# Substitutions at the interface between a minibinder and chlorite dismutase

The binder covered one face of a β-sheet in chlorite dismutase, together with the exposed strand at the edge of that sheet. The face presented aliphatic and aromatic side chains, bordered by loops, helices and several arginines.

Target sequence: MAACRRAQQLALHRARREAAARGRAAGLGRLEATSAALIPIRKSQAWWELTQEERRRIFEDRSHHIASSLRFLPAIARQLYHCRDLGGPFDFLTWFEFAPAHASLFEELVAMLRRTEEWTYVEREVDVRVVKEVLSA

Starting sequence of the 65-residue minibinder: QSRYAVWLVTIYDRERGETFSFVIGADDDDDDDDDDDEEEEEVRVPLEAVKKILEVIQERYLRNQ

The predicted pose of the binder on its target:
Amino acid sequence: MAACRRAQQLALHRARREAAARGRAAGLGRLEATSAALIPIRKSQAWWELTQEERRRIFEDRSHHIASSLRFLPAIARQLYHCRDLGGPFDFLTWFEFAPAHASLFEELVAMLRRTEEWTYVEREVDVRVVKEVLSA
Amino acid sequence: QSRYAVWLVTIYDRERGETFSFVIGADDDDDDDDDDDEEEEEVRVPLEAVKKILEVIQERYLRNQ
Repeated sequence: MAACRRAQQLALHRARREAAARGRAAGLGRLEATSAALIPIRKSQAWWELTQEERRRIFEDRSHHIASSLRFLPAIARQLYHCRDLGGPFDFLTWFEFAPAHASLFEELVAMLRRTEEWTYVEREVDVRVVKEVLSA
Repeated sequence: QSRYAVWLVTIYDRERGETFSFVIGADDDDDDDDDDDEEEEEVRVPLEAVKKILEVIQERYLRNQ
């Protein structure tokens, strides 16, 4: 563990703060986050006919809207998956988790996502809601 | 006395106007480990539950064509 590891540790510390603000701290198994949603989507052929640069711009627009709205973070944790890892007829999955008290804030976030340019390319969407309960037997 | 977690899942298929609910057990049979070599974006998301949900969607809503 050399001196260059020390410099890497400082950079990693800053990166972890940003990751914790966006993902881990907000959605990493927080006890109060007993509500979740899974939203699989399939995109239309028009999406796949775009160039990579055009898709990147659309993703950046979505990311800017999410990042510029501090009221969703850290309350709503969001995780994106490519379906090749999970199989199935969808292209992408997004997992959200949050405290039940933030359910209306979650609905605002999803409504904002549905107004993005990206969402004009969504042809199939499923809305899955999940509640975690602890039972005693 | 024992305590265990379950997940109450409700699927809304807006295109078909259908709703279906089911339960998944959420005990630690997933063998989820904090020291996974690959810290993936899915940390602590129960991958087995997501796979089950996708199977239900595929069986119930996509095969109806």

All structures and changes in binding described here were computed, not measured.

In the starting model, a binder strand running from Tyr4 to Tyr12 paired with the target's edge strand between Asp127 and Leu135. The following binder loop lay beside target Arg124, and a binder helix crossed the sheet over target Trp95, Leu93 and Phe90. At each step, substitutions were made in the parent sequence, meaning the best design up to that point, and were carried forward only if predicted binding improved.

## The rim and core of the interface

In step 1, changing binder Arg14 to Trp lowered predicted binding. Arg14 had lain close to the like charge of target Arg114, so its removal might have seemed helpful, but the variant could not be placed reliably on the target. A large aromatic group may have been ill suited to this charged rim.

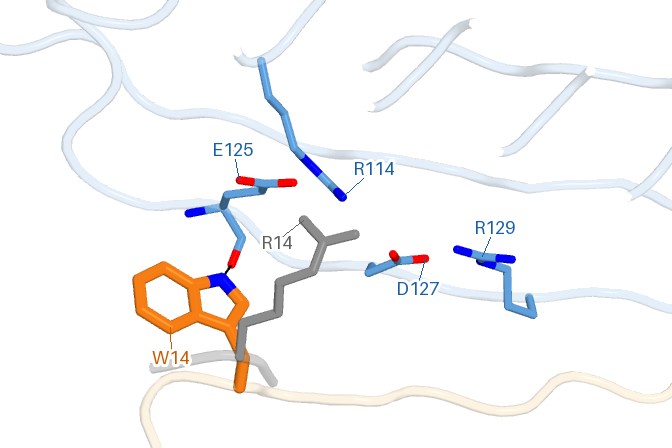
Binder Arg14 to Trp, with the old side chain in gray, the new one in orange, and target Arg114, Glu125, Asp127 and Arg129 in blue. Dashes in these pictures mark polar contacts in a single prediction; the description keeps to bonds found in a majority of the models.

Step 2 combined Ala5 to Ser, Val9 to Ile and Val50 to Tyr, and versus the parent sequence this variant was probably the weaker binder in the prediction. Binder Ala5 and Val9 had rested against target Lys132 and Val130, respectively, and the helix residue Val50 against target Trp95. No dependable binding mode remained. Crowding at position 9 or 50 was plausible, although neither was tested alone.

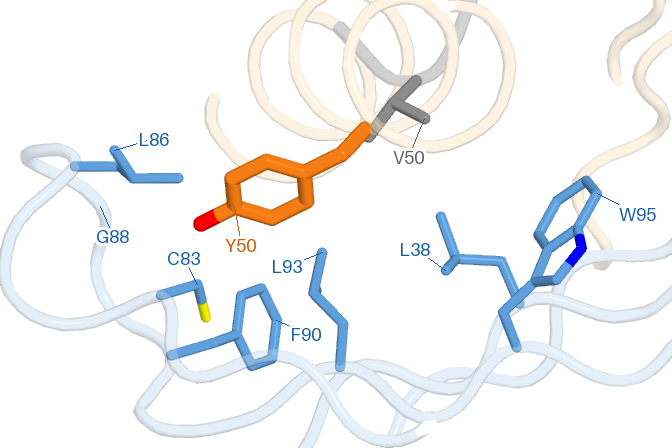
Binder Val50 to Tyr, with target residues including Leu38, Leu93 and Trp95.

With Glu42 to Val in step 3, the binder was expected to bind less tightly. This helix glutamate had made no consistent contact, and valine only grazed target Gly29. The contacts did not account for the loss.

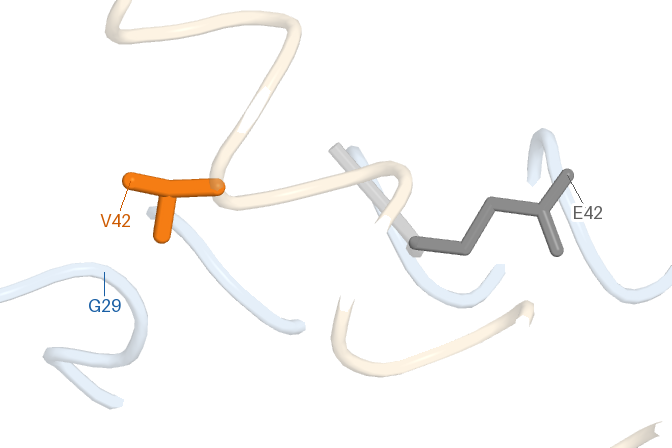
Binder Glu42 to Val near target Gly29, with the old binder superimposed on the new pose.

Introduced together in step 4, Tyr12 to Phe, Glu15 to Lys, Glu39 to Asn and Leu54 to Asn produced a loss in computed binding, and the binder's position became uncertain. In the parent sequence, Tyr12 had lain against target Asp127 and Arg129, and Glu39 had brushed target Arg24. Lys15 reversed the charge of a residue that had formed a salt bridge with target Arg124, while Asn54 put a polar amide where leucine had met target Leu86 and Leu93. Either could have contributed.

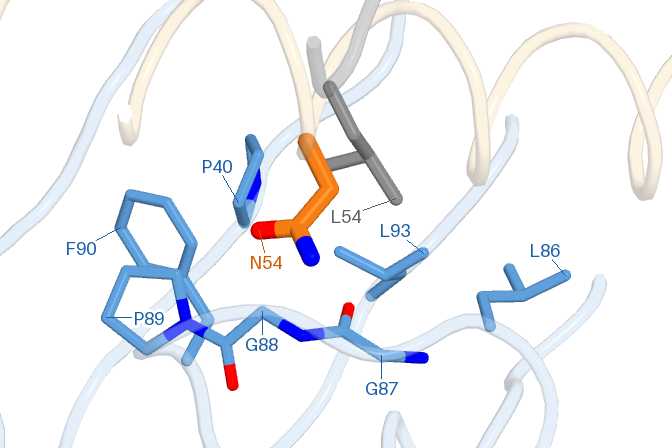
Binder Leu54 to Asn near target Leu86, Phe90 and Leu93, with the variant superimposed on the earlier pose.

The step 5 variant, carrying Val9 to Ala, Val43 to Glu and Pro46 to Val, was predicted to show stronger binding than the parent sequence. In the binder helix, Glu43 reached target Ala20, whereas valine had had no regular partner, and Val46 settled against target Trp95, which proline had only skimmed. In the strand, Ala9 retained only light contact around target Val130. Binder Trp7 also gained contact with Trp95, while binder Leu8 lost its packing against target Glu133. Better burial of the Trp95 ring may have explained the gain, and all three substitutions were carried forward.

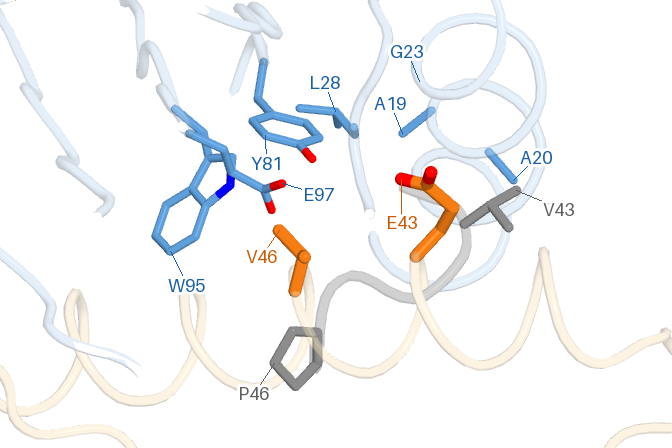
Binder Val43 to Glu and Pro46 to Val near target Ala20, Tyr81 and Trp95, with the old binder superimposed on the new pose.

Once Val6 to His, Ala9 to Asp, Glu43 to Phe and Leu62 to Val were made in step 6, the modelled binder gripped the target far more loosely than the parent sequence did. Binder Val6 had paired with the backbone of target Glu133, while Glu43 and Leu62 had touched target Ala20 and Pro89, respectively. The variant had no well-defined placement. One possible cause was the cost of burying the charge of binder Asp9 beside target Val128 and Val130.

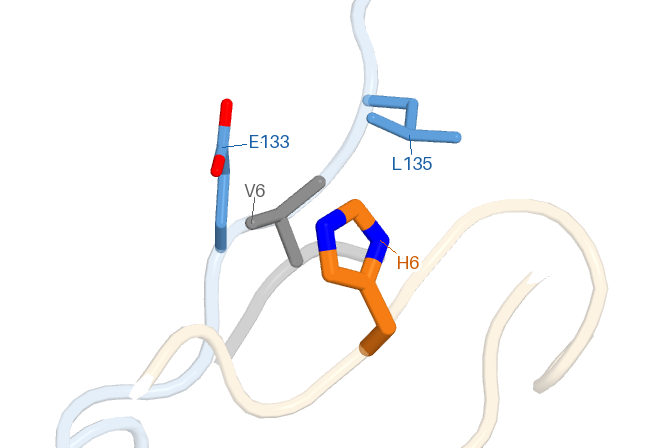
Binder Val6 to His, with target Glu133 and Leu135.

## The paired strand and the neighbouring helix

In step 7, Ala5 to Ser and Glu48 to Thr kept predicted binding roughly steady and were not retained. Binder residue 5 made only glancing contact, with target Glu133 as alanine and also with Val134 as serine. Helix position 48 had no lasting partner in either form, so little was at stake at either site.

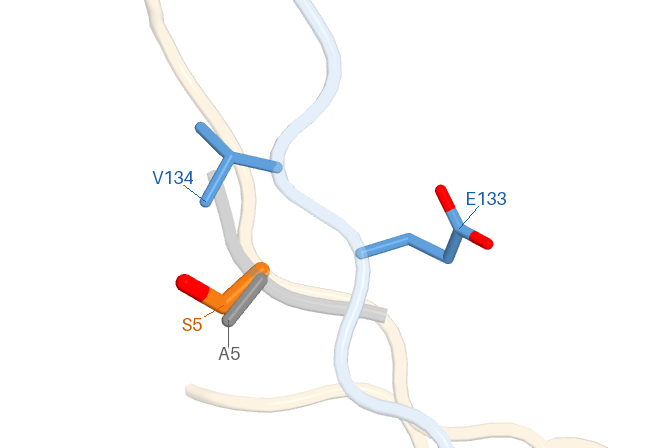
Binder Ala5 to Ser near target Glu133 and Val134, with the old binder superimposed on the new pose.

Versus the parent sequence, the step 8 variant with Leu8 to Tyr and Tyr61 to Glu was modelled as probably the stronger binder. Binder Tyr8 kept the backbone hydrogen bond to target Val131 and added packing against target Glu133. In the helix, Tyr61 had scarcely reached target Arg124, whereas Glu61 formed a salt bridge with it. Binder Asp13 also gained a salt bridge to Arg124, and binder Gln58 met target Pro89, although binder Arg16 came near the like charge of Arg124. Packing and charge pairing could both have helped, and both substitutions were kept.

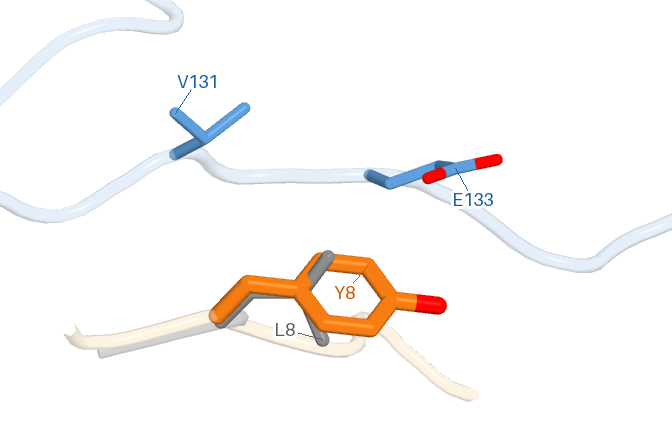
Binder Leu8 to Tyr, with target Val131 and Glu133.

With Glu43 to Tyr in step 9, the binder was expected to bind about as tightly. Glutamate had made slight contact with target Ala19, Ala20 and Gln79. The tyrosine ring lay against target Arg16, Ala19, Ala20 and Tyr81, and binder Glu40 gained a hydrogen bond to target His13. The broader contact brought no evident benefit, and Glu43 stayed.

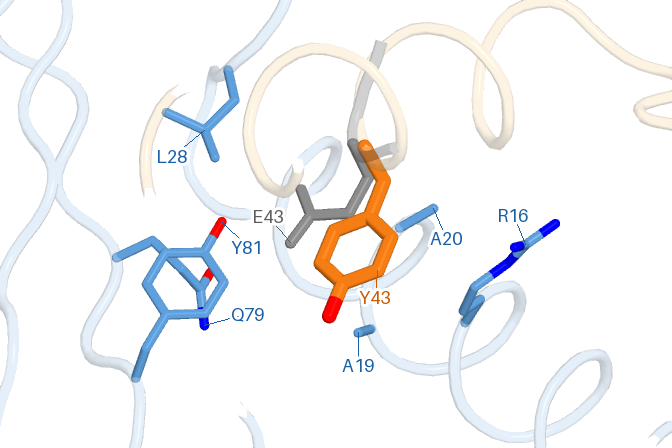
Binder Glu43 to Tyr, with target residues including Arg16, Ala19, Ala20 and Tyr81.

Introduced in step 10, Thr10 to Phe produced essentially no net change in computed binding and was set aside. Both residues formed a backbone hydrogen bond with target Arg129, an interaction that needs no particular side chain. Nearby, target Val126 exchanged its contact with binder Ile57 for one with binder Asp13.

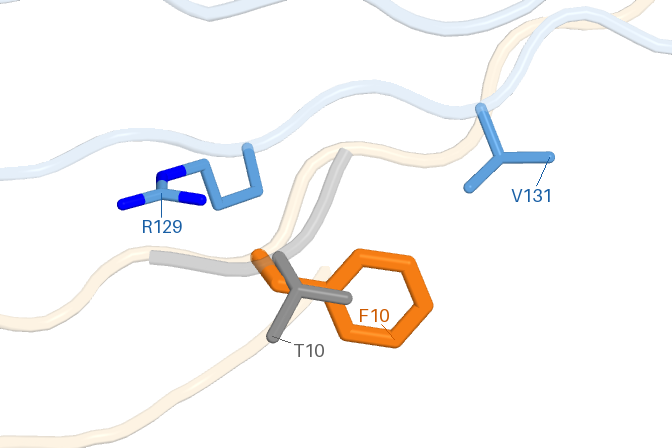
Binder Thr10 to Phe, with target Arg129 and Val131.

The Val6 to Leu variant of step 11 was predicted to bind roughly on par with the parent sequence. Like valine, leucine paired with the backbone of target Glu133 and leaned on target Leu135. Either aliphatic side chain appeared adequate, and Val6 remained.

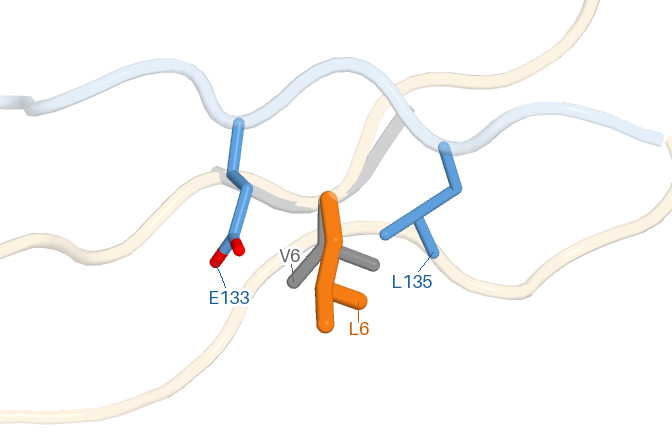
Binder Val6 to Leu, with target Glu133 and Leu135.

## The sheet face and its borders

Once Leu54 to Tyr was made in step 12, the binder was predicted to grip the target more tightly than the parent sequence did. Leucine had contacted target Pro40, Phe90 and Leu93. Tyrosine kept Phe90 and Leu93, extended to target Cys83 and Leu86, and hydrogen-bonded to the backbone of target Gly88 and Phe90. A ring tipped with a hydroxyl seemed to suit this hydrophobic site edged by loop backbone. Elsewhere, binder Val50 met target Tyr81, and binder Glu61 gained a salt bridge to target Arg42 and contact with Pro89, while binder Ile57 left target Val126. Tyr54 entered the parent sequence.

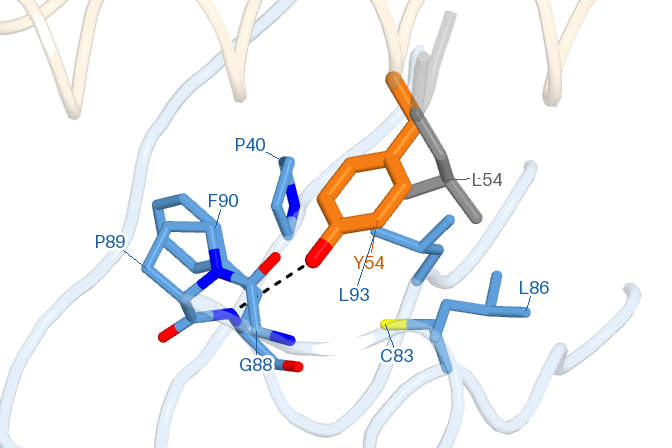
Binder Leu54 to Tyr, with target residues including Cys83, Leu86, Gly88, Phe90 and Leu93.

In step 13, Ser2 to Arg, Val50 to Gln and Leu62 to Arg together lowered predicted binding. Binder Val50 had touched target Leu38, Tyr81 and Trp95, but glutamine kept only Trp95. Binder Leu47 also lost target Tyr81, and binder Tyr54 lost target Cys83 and Leu86. This thinner packing may have outweighed gains that included a backbone hydrogen bond from binder Arg2 to target Ala137 and a salt bridge from binder Glu42 to target Lys132. Neither residue at position 62 engaged the target consistently.

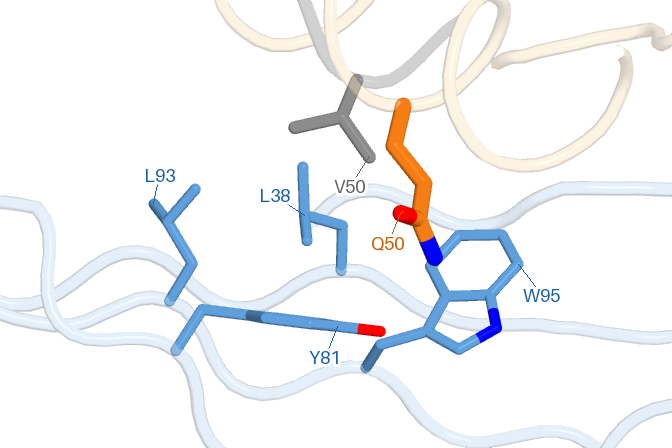
Binder Val50 to Gln, with target Leu38, Tyr81, Leu93 and Trp95.

Versus the parent sequence, the Glu15 to Gln variant of step 14 was computed to be about an equally good binder, and it was not adopted. This loop residue stayed against target Arg124, but traded its salt bridge for hydrogen bonds to Arg124 and to the backbone of target Glu123 and Glu125. Binder Arg14 also approached the like charge of target Arg114. The gains and losses apparently balanced.

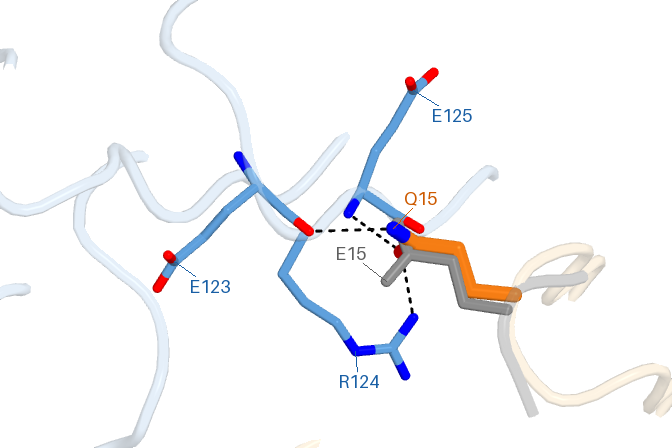
Binder Glu15 to Gln, with target Glu123, Arg124 and Glu125.

## The edge strand and adjoining surfaces

With Thr10 to Leu and Tyr12 to Trp in step 15, the binder was expected to bind far less tightly. The backbone hydrogen bonds to target Arg129 and Asp127 survived, but Trp12 lacked the packing that tyrosine had made against those residues. Because position 10 had earlier tolerated phenylalanine, a poor fit of the larger indole at position 12 was the likelier explanation, though it was not isolated.

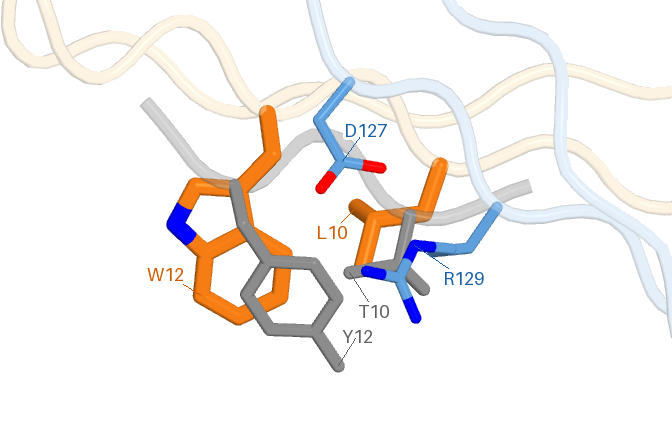
Binder Tyr12 to Trp and Thr10 to Leu, with target Asp127 and Arg129.

Introduced in step 16, Val6 to Pro, Tyr8 to His, Arg16 to Leu and Ile53 to Trp produced a large loss in computed binding, and no trustworthy arrangement of the complex emerged. Proline lacks a backbone amide hydrogen and could have disrupted strand pairing with target Glu133, a residue that binder Tyr8 had also hydrogen-bonded. Tryptophan may have overfilled the space where binder Ile53 had met target Leu38 and Val128. Any benefit of removing the charge of binder Arg16 near target Arg124 was masked.

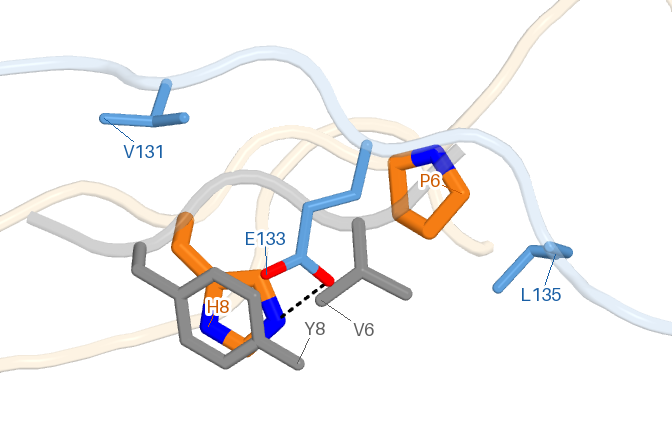
Binder Tyr8 to His and Val6 to Pro, with target Val131, Glu133 and Leu135.

The Trp7 to Phe variant of step 17 was predicted to show binding about level with the parent sequence, which was left unchanged. The smaller ring preserved the contacts with target Trp95, Val130 and Lys132, suggesting that either aromatic residue sufficed. Binder Ser2 gained a backbone hydrogen bond to target Ala137, and binder Leu62 reached target Pro89, without clear advantage.

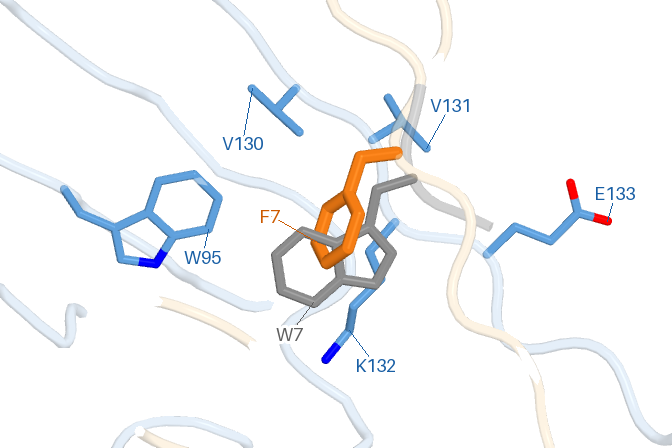
Binder Trp7 to Phe, with target residues including Trp95, Val130 and Lys132.

Once Trp7 to Phe, Glu15 to Gln, Val50 to Gln and Lys51 to Arg were made in step 18, the modelled binder gripped the target more tightly, and all four were retained. Binder Phe7 lay against target Val130 and Lys132 but left Trp95, Gln15 repeated the hydrogen bonds of step 14, and position 51 still had no stable partner. Binder Gln50 lost target Leu38, but stayed against Tyr81 and Trp95 and hydrogen-bonded to Tyr81.

The binder also shifted, bringing its Arg16, Asp30 and Glu38 against target Arg124, His13 and Leu31, respectively, while its Leu47, Ile53 and Tyr54 lost target Tyr81, Val128 and Cys83. Phe7 and Gln15 had each been neutral alone, and Gln50 had appeared in a variant predicted to be weaker. The gain may therefore have depended on the combination and its altered seating.

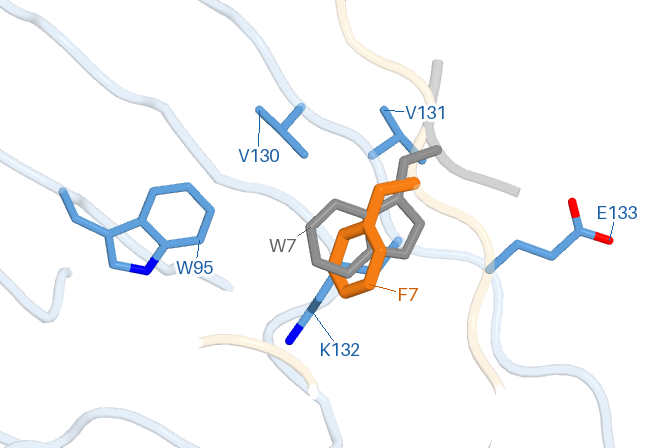
Binder Trp7 to Phe in step 18, with target residues including Trp95, Val130 and Lys132.

In step 19, Ala9 to Val, Asp32 to Glu and Glu61 to Asn lowered predicted binding. Binder Glu61 had formed salt bridges with target Arg42 and Arg124 and had lain against Pro89 and Phe90. Asparagine offered only a hydrogen bond to Arg124 and contact with Pro89, so lost charge pairing was a plausible cause. Contacts at position 9 were unchanged. However, binder residue 32 lost its faint contact with target His13, binder Asp30 no longer packed there, and binder Glu38 and Glu39 left target Leu31. New contacts with target Asp127 and Ala137 did not compensate.

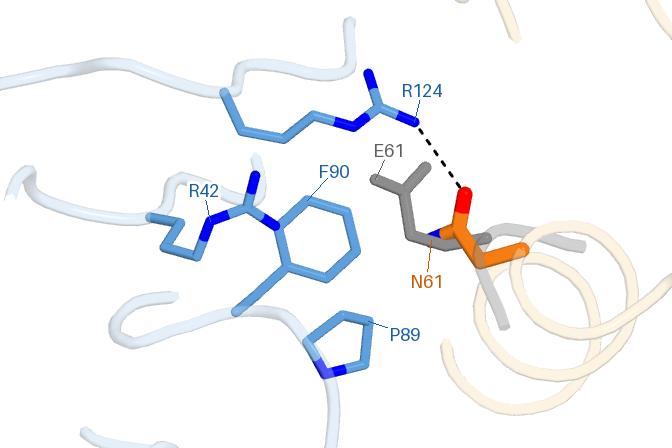
Binder Glu61 to Asn, with target Arg42, Pro89, Phe90 and Arg124.

## The interface as a whole

The best design was the step 18 variant, which had a confidently modelled interface and was predicted to bind far better than the starting design.

Its sequence was: QSRYAVFYATIYDRQRGETFSFVIGADDDDDDDDDDDEEEEEERVVLEAQRKIYEVIQERELRNQ

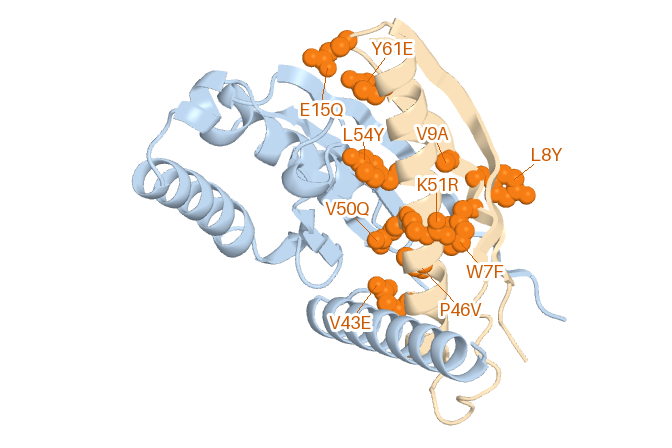
The final complex, with the target in pale blue, the binder in pale orange, and side chains that differ from the start as orange spheres.

The predictions favored an unbroken binder strand paired through positions 6, 8, 10 and 12 with target Glu133, Val131, Arg129 and Asp127. Valine or leucine served at position 6, either tested aromatic residue at 7, and tyrosine at 8 and 12. Alanine appeared preferable at 9, although it was only examined alongside other substitutions.

In the binder helix, the best-supported preference was for Tyr54, which lay against target Phe90 and Leu93 and gave the only gain from a lone substitution. Aliphatic residues at 46, 53 and 57 covered the sheet face, and position 50 accepted valine or, depending on context, glutamine. At the rim, the predictions favored glutamate at 61 facing target Arg42 and Arg124, with glutamate or glutamine at loop position 15.

They argued against tryptophan at 14 and valine at 42, each tested alone. Less certainly, because the substitutions came in groups, they disfavored proline or a buried charge in the strand, tryptophan at 12, lysine at 15, large aromatic residues at 50 or 53, and asparagine at 54 or 61.